The target is a DUF488 domain-containing protein from Nitrospirota, possibly a single domain of it.

Target sequence: MRLITRSFDNIPPEDQGYTVYAISTTKPQRYRDVTILWLFVPTYDAQIEYNKTKDSNKLNERMITILKHRASAIEDWVKSNSNAKICLVCWENLASCHRKLVADAIREAGEKAGVSVIVDIG

Starting minibinder: QAELNRHYARIYLRLLRRERGDDPAAFADLEAQGREFFADGKASRQQILSFFAYAFSPETVEEARRQ

Co-folded model of the target and the binder:
Amino acid sequence: MRLITRSFDNIPPEDQGYTVYAISTTKPQRYRDVTILWLFVPTYDAQIEYNKTKDSNKLNERMITILKHRASAIEDWVKSNSNAKICLVCWENLASCHRKLVADAIREAGEKAGVSVIVDIG
Amino acid sequence: QAELNRHYARIYLRLLRRERGDDPAAFADLEAQGREFFADGKASRQQILSFFAYAFSPETVEEARRQ
């Protein structure tokens, strides 16, 4: 698996062959057709709280627990996508916290499953 | 692919009913998210499994019960 993470402003050109998923429930209007990968979406309350407070430490704490509880599903997803090129996108502010945690969870799941995961966090 | 989506939409609502018990107002937001998710009938099996993992994770269920 080759995994990159980006903000909505930095989605790679289509000819690079990445399948692009949003990991937020909200998207810019020009990207409203980008498919949501719900497996990595924060809970509704976690996202609302972050939008109100901009407290990235609190979002990180919630996301660590969320991703631990989804660990089995993440491992299954990694096995099913072992040869895929995937770009995960979210809002710039979520990127400083959320994208890195998601990428780390995918890398850990790959190690457990014996799947090579090459990660480029942007 | 519409039949696949209707099949899993029914399963989704059955699982929500199990979680909400006797409180018909509980899980209203999750029910609405599910209706929107399945609305166009085009979700793949992998997208459906991903949505189920989101919707029925402990944090999501706990949030919905606070209604």

All structures and binding outcomes described here were predicted by computation, and none was measured.

The first mutant, Q47->E in helix 3 of the binder, was predicted to weaken binding. Q47 had rested against the target's T35, but with glutamate there the binder could not be placed with confidence. The side chains are similar in size, so the added negative charge may have been the problem. The starting design remained the current lead.

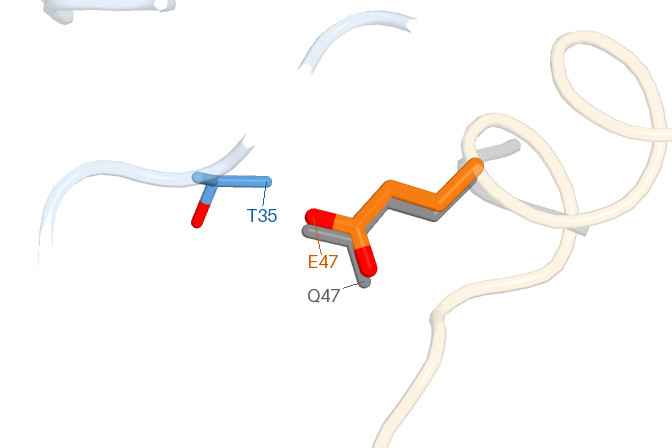
Binder edit Q47->E near target T35, with the old side chain in gray, the new one in orange and target residues in blue. These views use one predicted model apiece and draw its polar contacts as dashes; some don't hold up in repeat predictions, and the text doesn't count them.

S50->A and A53->Q, both in helix 3, greatly improved predicted binding. S50 had hydrogen-bonded to the backbone of target W38 and L39, whereas A50 made nonpolar contact with those residues, plausibly a better match for an aromatic and aliphatic patch. Position 53 stayed peripheral, brushing target T43 and R70 instead of L39, R70 and A73.

The binder also shifted. Its A26, D29 and L30 reached target Y44, with D29 forming a hydrogen bond, while its P58 lost contact with target H69 and its E59 lost both a contact with I66 and a hydrogen bond to H69. This mutant alone could not apportion the gain between the edits. It became the current lead, with both carried forward.

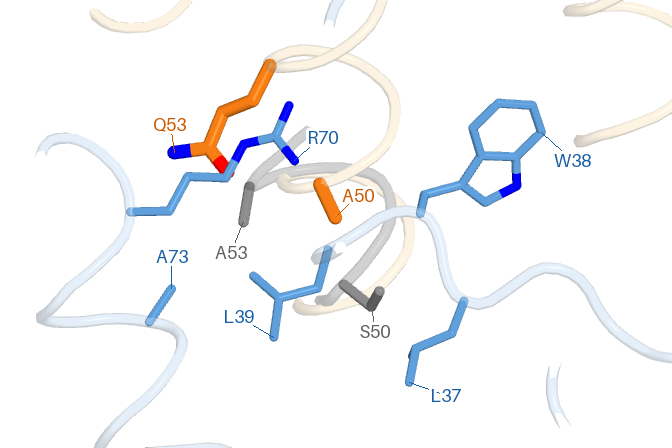
Binder edits S50->A and A53->Q, with target L37, W38, L39, R70 and A73.

In helix 2, A25->I with L30->F was predicted to destabilize the complex severely. A25 had grazed target Y44, and I25 made no lasting contact. F30 still lay against Y44, but binder A26 and D29 lost their hold on it, including the hydrogen bond. New contacts, among them a salt bridge from binder E36 to target K27, did not compensate. The extra bulk may have disturbed the fit around Y44, and neither edit was kept.

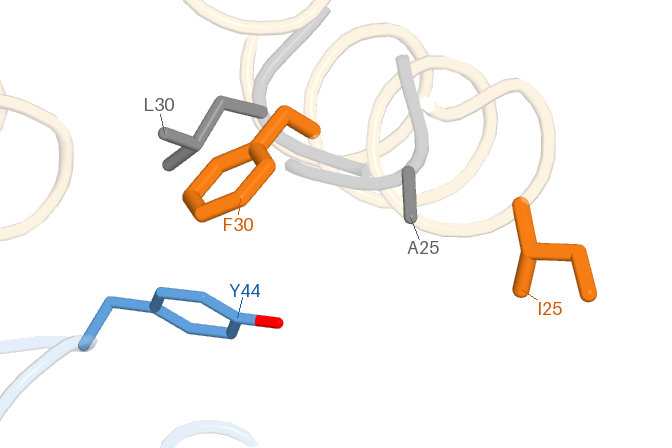
Binder edits L30->F and A25->I beside target Y44.

Predicted binding was sharply reduced by F37->Y in helix 2 together with Y54->N in helix 3. Y37 met target W38 just as F37 had. Y54, however, had spanned target T25, W38, V41, T43 and Y44, with a backbone-to-backbone hydrogen bond to Y44, and the small, polar N54 retained only W38. Binder A26 and D29 also left Y44, although binder R20 gained a hydrogen bond to it. Losing the ring at 54 was the likelier cause, but the edits were not separated. Both were dropped.

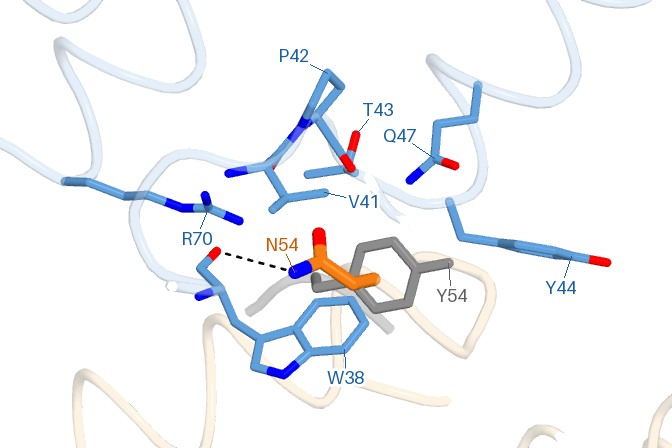
Binder edit Y54->N, with target W38, V41, P42, T43, Y44, Q47 and R70.

The helix 3 edit A50->K was predicted to weaken binding greatly. Alanine's methyl group had sat against target W38 and L39, and the lysine mutant had no reliable docking position. A long, charged side chain was probably hard to accommodate on that nonpolar patch, and the current lead kept A50.

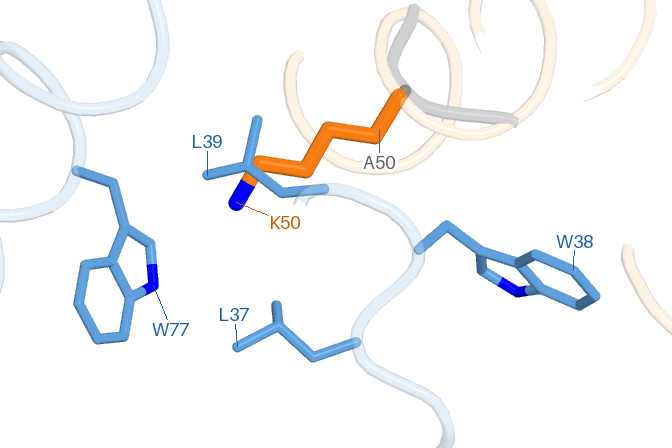
Binder edit A50->K laid onto the earlier design's pose, with target L37, W38, L39 and W77.

Y54->W, also in helix 3, brought a large reduction in predicted binding. Tyrosine had fitted among target T25, W38, V41, T43 and Y44, but tryptophan left the binder's placement uncertain. Aromatic character was evidently not enough, perhaps because the wider double ring did not fit the same space. Y54 was retained.

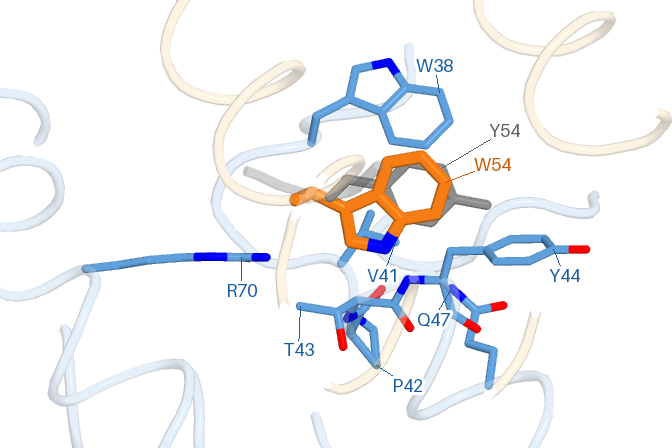
Binder edit Y54->W overlaid on the earlier design's pose, among target W38, V41, P42, T43, Y44, Q47 and R70.

Combining Q33->Y in helix 2 with Q53->D in helix 3 was predicted to destabilize the complex strongly. Both glutamines had made only glancing contacts, Q33 with target T25, W38 and Y44, and Q53 with target T43 and R70. No dependable complex emerged for the mutant. Aspartate could in principle pair with R70, but nothing showed that it did, and either the new charge or the new ring could have caused the loss. The pair was discarded.

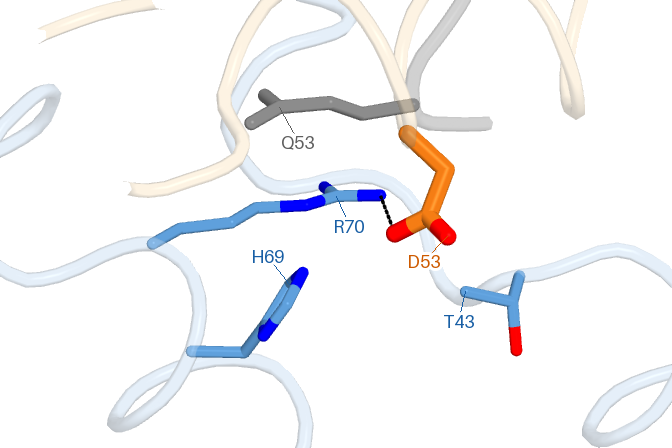
Binder edit Q53->D near target T43, H69 and R70.

Q53->A, which restored the starting residue in helix 3, improved predicted binding. Where glutamine had only skimmed target T43 and R70, A53 hydrogen-bonded to R70 through its backbone. Removing the polar side chain may have let the arginine approach the main chain. This mutant became the current lead. It differed from the start only by S50->A, so that edit was sufficient for the large predicted gain.

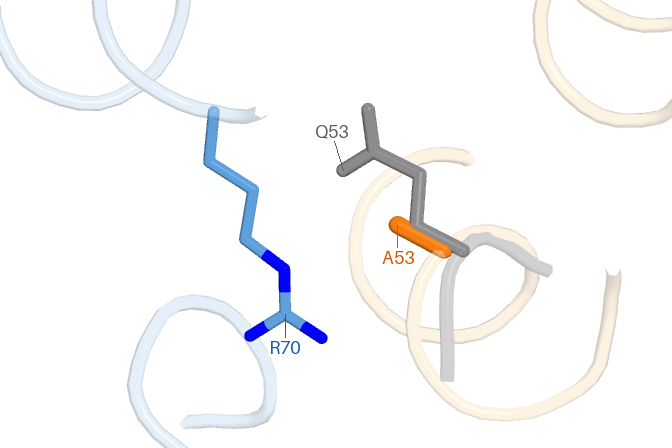
Binder edit Q53->A next to target R70.

With R20->F in helix 1 and F51->I in helix 3, predicted binding fell steeply. In the current lead, R20 formed a salt bridge with target D45, which phenylalanine could not replace, and F20 had no persistent contact. I51 still touched target W38, though without an aromatic ring, and binder Y54 gained contact with target P42. The lost charge pair was a plausible cause, but F51->I could have contributed. Neither edit was adopted.

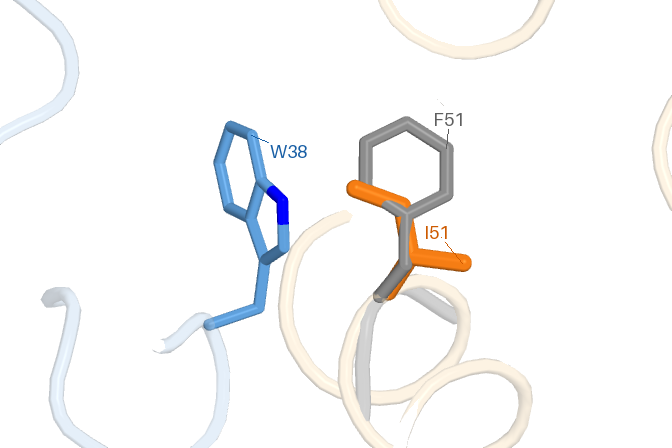
Binder edit F51->I against target W38.

R20->D, made alone in helix 1, was predicted to weaken binding severely. It replaced the positive partner of target D45 with a negative residue, and the binder no longer settled into a credible position. The loss of attraction, possibly compounded by repulsion, would account for this. R20 stayed.

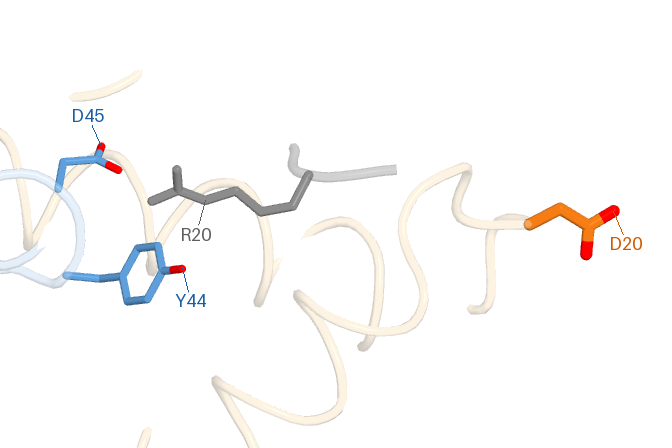
Binder edit R20->D superimposed on the earlier design's pose, with target Y44 and D45.

A mutant carrying A2->R in helix 1 and A50->L in helix 3 had reduced predicted binding. Position 2 had no regular contact with the target as either residue. A50 had touched both W38 and L39 of the target, while L50 touched only L39. Together with the serine and lysine results, this suggested that position 50 needed to be both small and nonpolar, although an indirect effect of A2->R could not be excluded. The current lead stood.

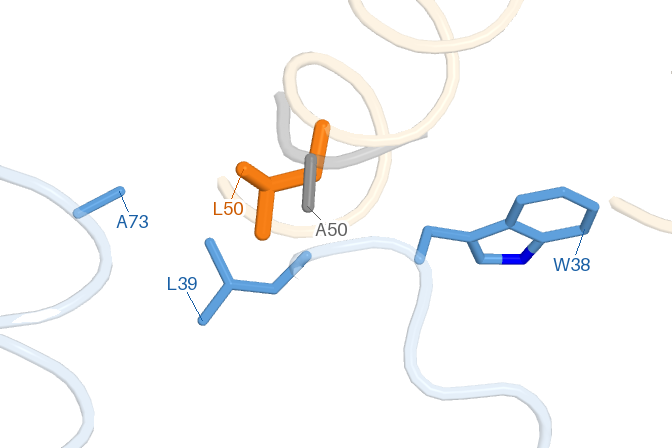
Binder edit A50->L, with target W38, L39 and A73.

The helix 1 edit R20->L was predicted to destabilize the complex greatly. Leucine could not form the salt bridge to target D45, and the mutant's binding position was unresolved. Since leucine is uncharged, repulsion was not needed to explain a large loss here, and removing arginine appeared to be enough. The edit was not kept.

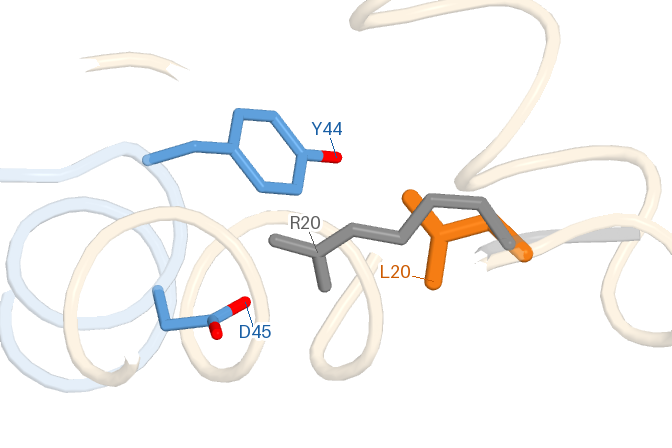
Binder edit R20->L placed on the earlier design's pose, near target Y44 and D45.

A53->L in helix 3 left predicted binding essentially unchanged. Leucine preserved the backbone hydrogen bond to target R70 and added nonpolar contact with that residue, while binder Q46 gained a hydrogen bond to the backbone of target D76. The position therefore had room for a larger side chain, though the contacts did not explain why these additions brought no benefit. The current lead kept alanine.

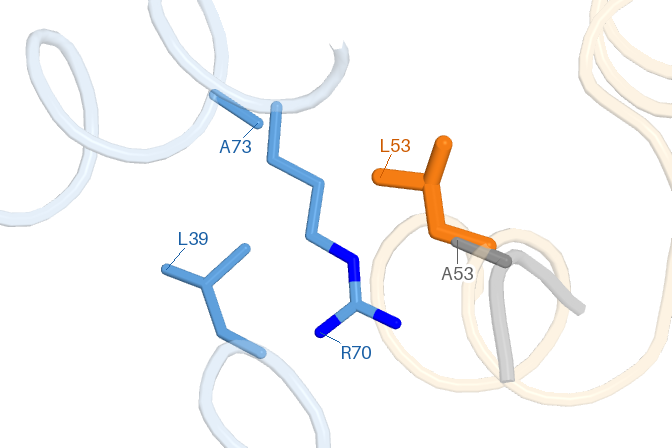
Binder edit A53->L, with target L39, R70 and A73.

Y54->F in helix 3, paired with P58->Y in helix 4, greatly reduced predicted binding. F54 touched the same target residues as tyrosine had, but the backbone hydrogen bond to Y44 disappeared. That bond did not involve the tyrosine hydroxyl, so its loss suggested a small displacement of the main chain. P58, which in the current lead again rested on target H69, gave way to a tyrosine with no stable contact. Either edit could have been responsible, and both were set aside.

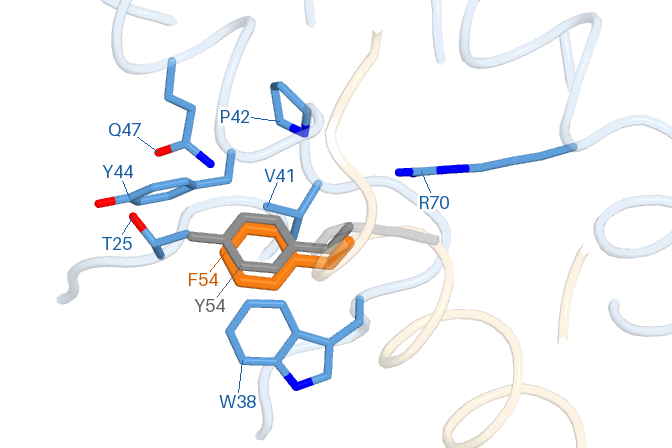
Binder edit Y54->F among target T25, W38, V41, P42, Y44, Q47 and R70.

R20->Q in helix 1 plus F51->L in helix 3 was predicted to weaken binding by a wide margin. Glutamine is polar but neutral, and it made no sustained contact in place of the salt bridge to target D45. L51 remained against target W38, and there were new contacts from binder Q33 to W38 and from binder Y54 to target P42. Because single edits at 20 had already caused large losses, this mutant said little about position 51. It was not carried forward.

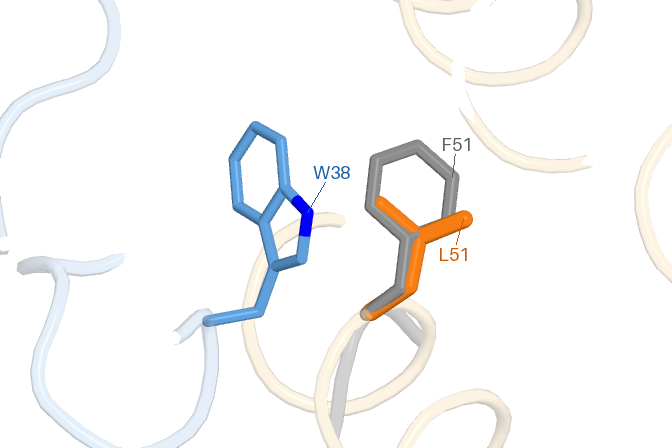
Binder edit F51->L beside target W38.

Predicted binding was reduced by A26->W in helix 2. Alanine had lain against target Y44, and tryptophan kept that contact while also reaching target I48. The contacts did not explain the decline, although a bulky ring may have been awkward to fit beside Y44. A26 was retained.

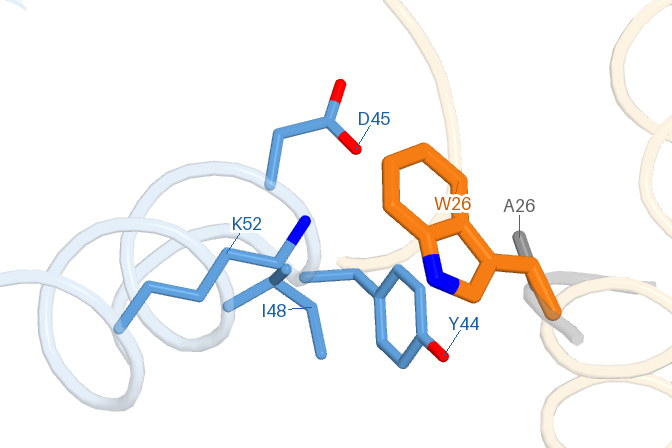
Binder edit A26->W, with target Y44, D45, I48 and K52.

A53->N in helix 3 was predicted to weaken binding. The backbone hydrogen bond to target R70 was lost, and asparagine made only faint contact with target T43 and R70, much as glutamine had. Alanine and leucine had both supported the bond, which pointed to polarity rather than size as the difficulty. The current lead did not change.

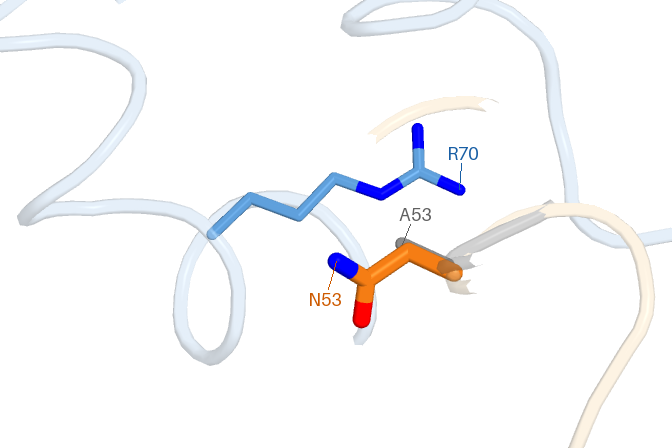
Binder edit A53->N next to target R70.

The best design overall was the starting minibinder with the single edit S50->A. It had a confidently modelled interface and much stronger predicted binding than the start.

Final sequence: QAELNRHYARIYLRLLRRERGDDPAAFADLEAQGREFFADGKASRQQILAFFAYAFSPETVEEARRQ

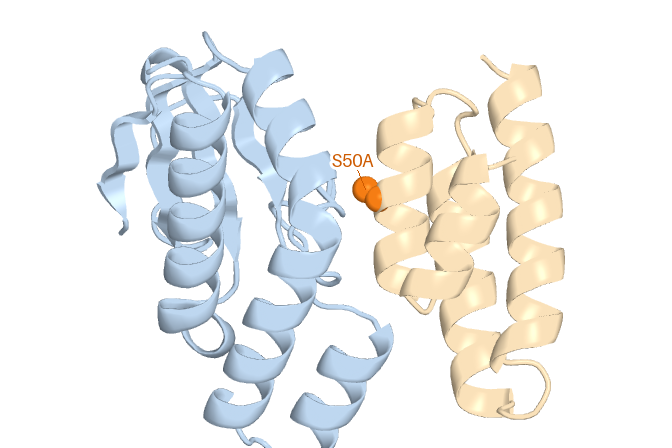
The whole final complex, with the target in pale blue, the binder in pale orange and the side chain that differs from the start as orange spheres.

The predictions favored a binder with a close nonpolar fit to the target's loop from W38 to Y44. Binder position 50 did best as a small, nonpolar alanine against W38 and L39, and position 54 as a tyrosine spanning T25, W38, V41, T43 and Y44, with its backbone bonded to Y44. Binder F37 and F51 also lined target W38, while A26, D29 and L30 gathered around target Y44 and P58 met target H69. Of these, only A26 was edited alone. Two further polar links were favored: a salt bridge from arginine at binder position 20 to target D45, and a backbone hydrogen bond to target R70 from a nonpolar residue at 53, either alanine or leucine.

The predictions argued against replacing R20, against polar or long side chains at 50, and against polar ones at 53. They also disfavored tryptophan at 26 or 54, added bulk in helix 2 beside target Y44 and, in the starting design, glutamate at binder position 47. Extra contacts did not by themselves improve predicted binding.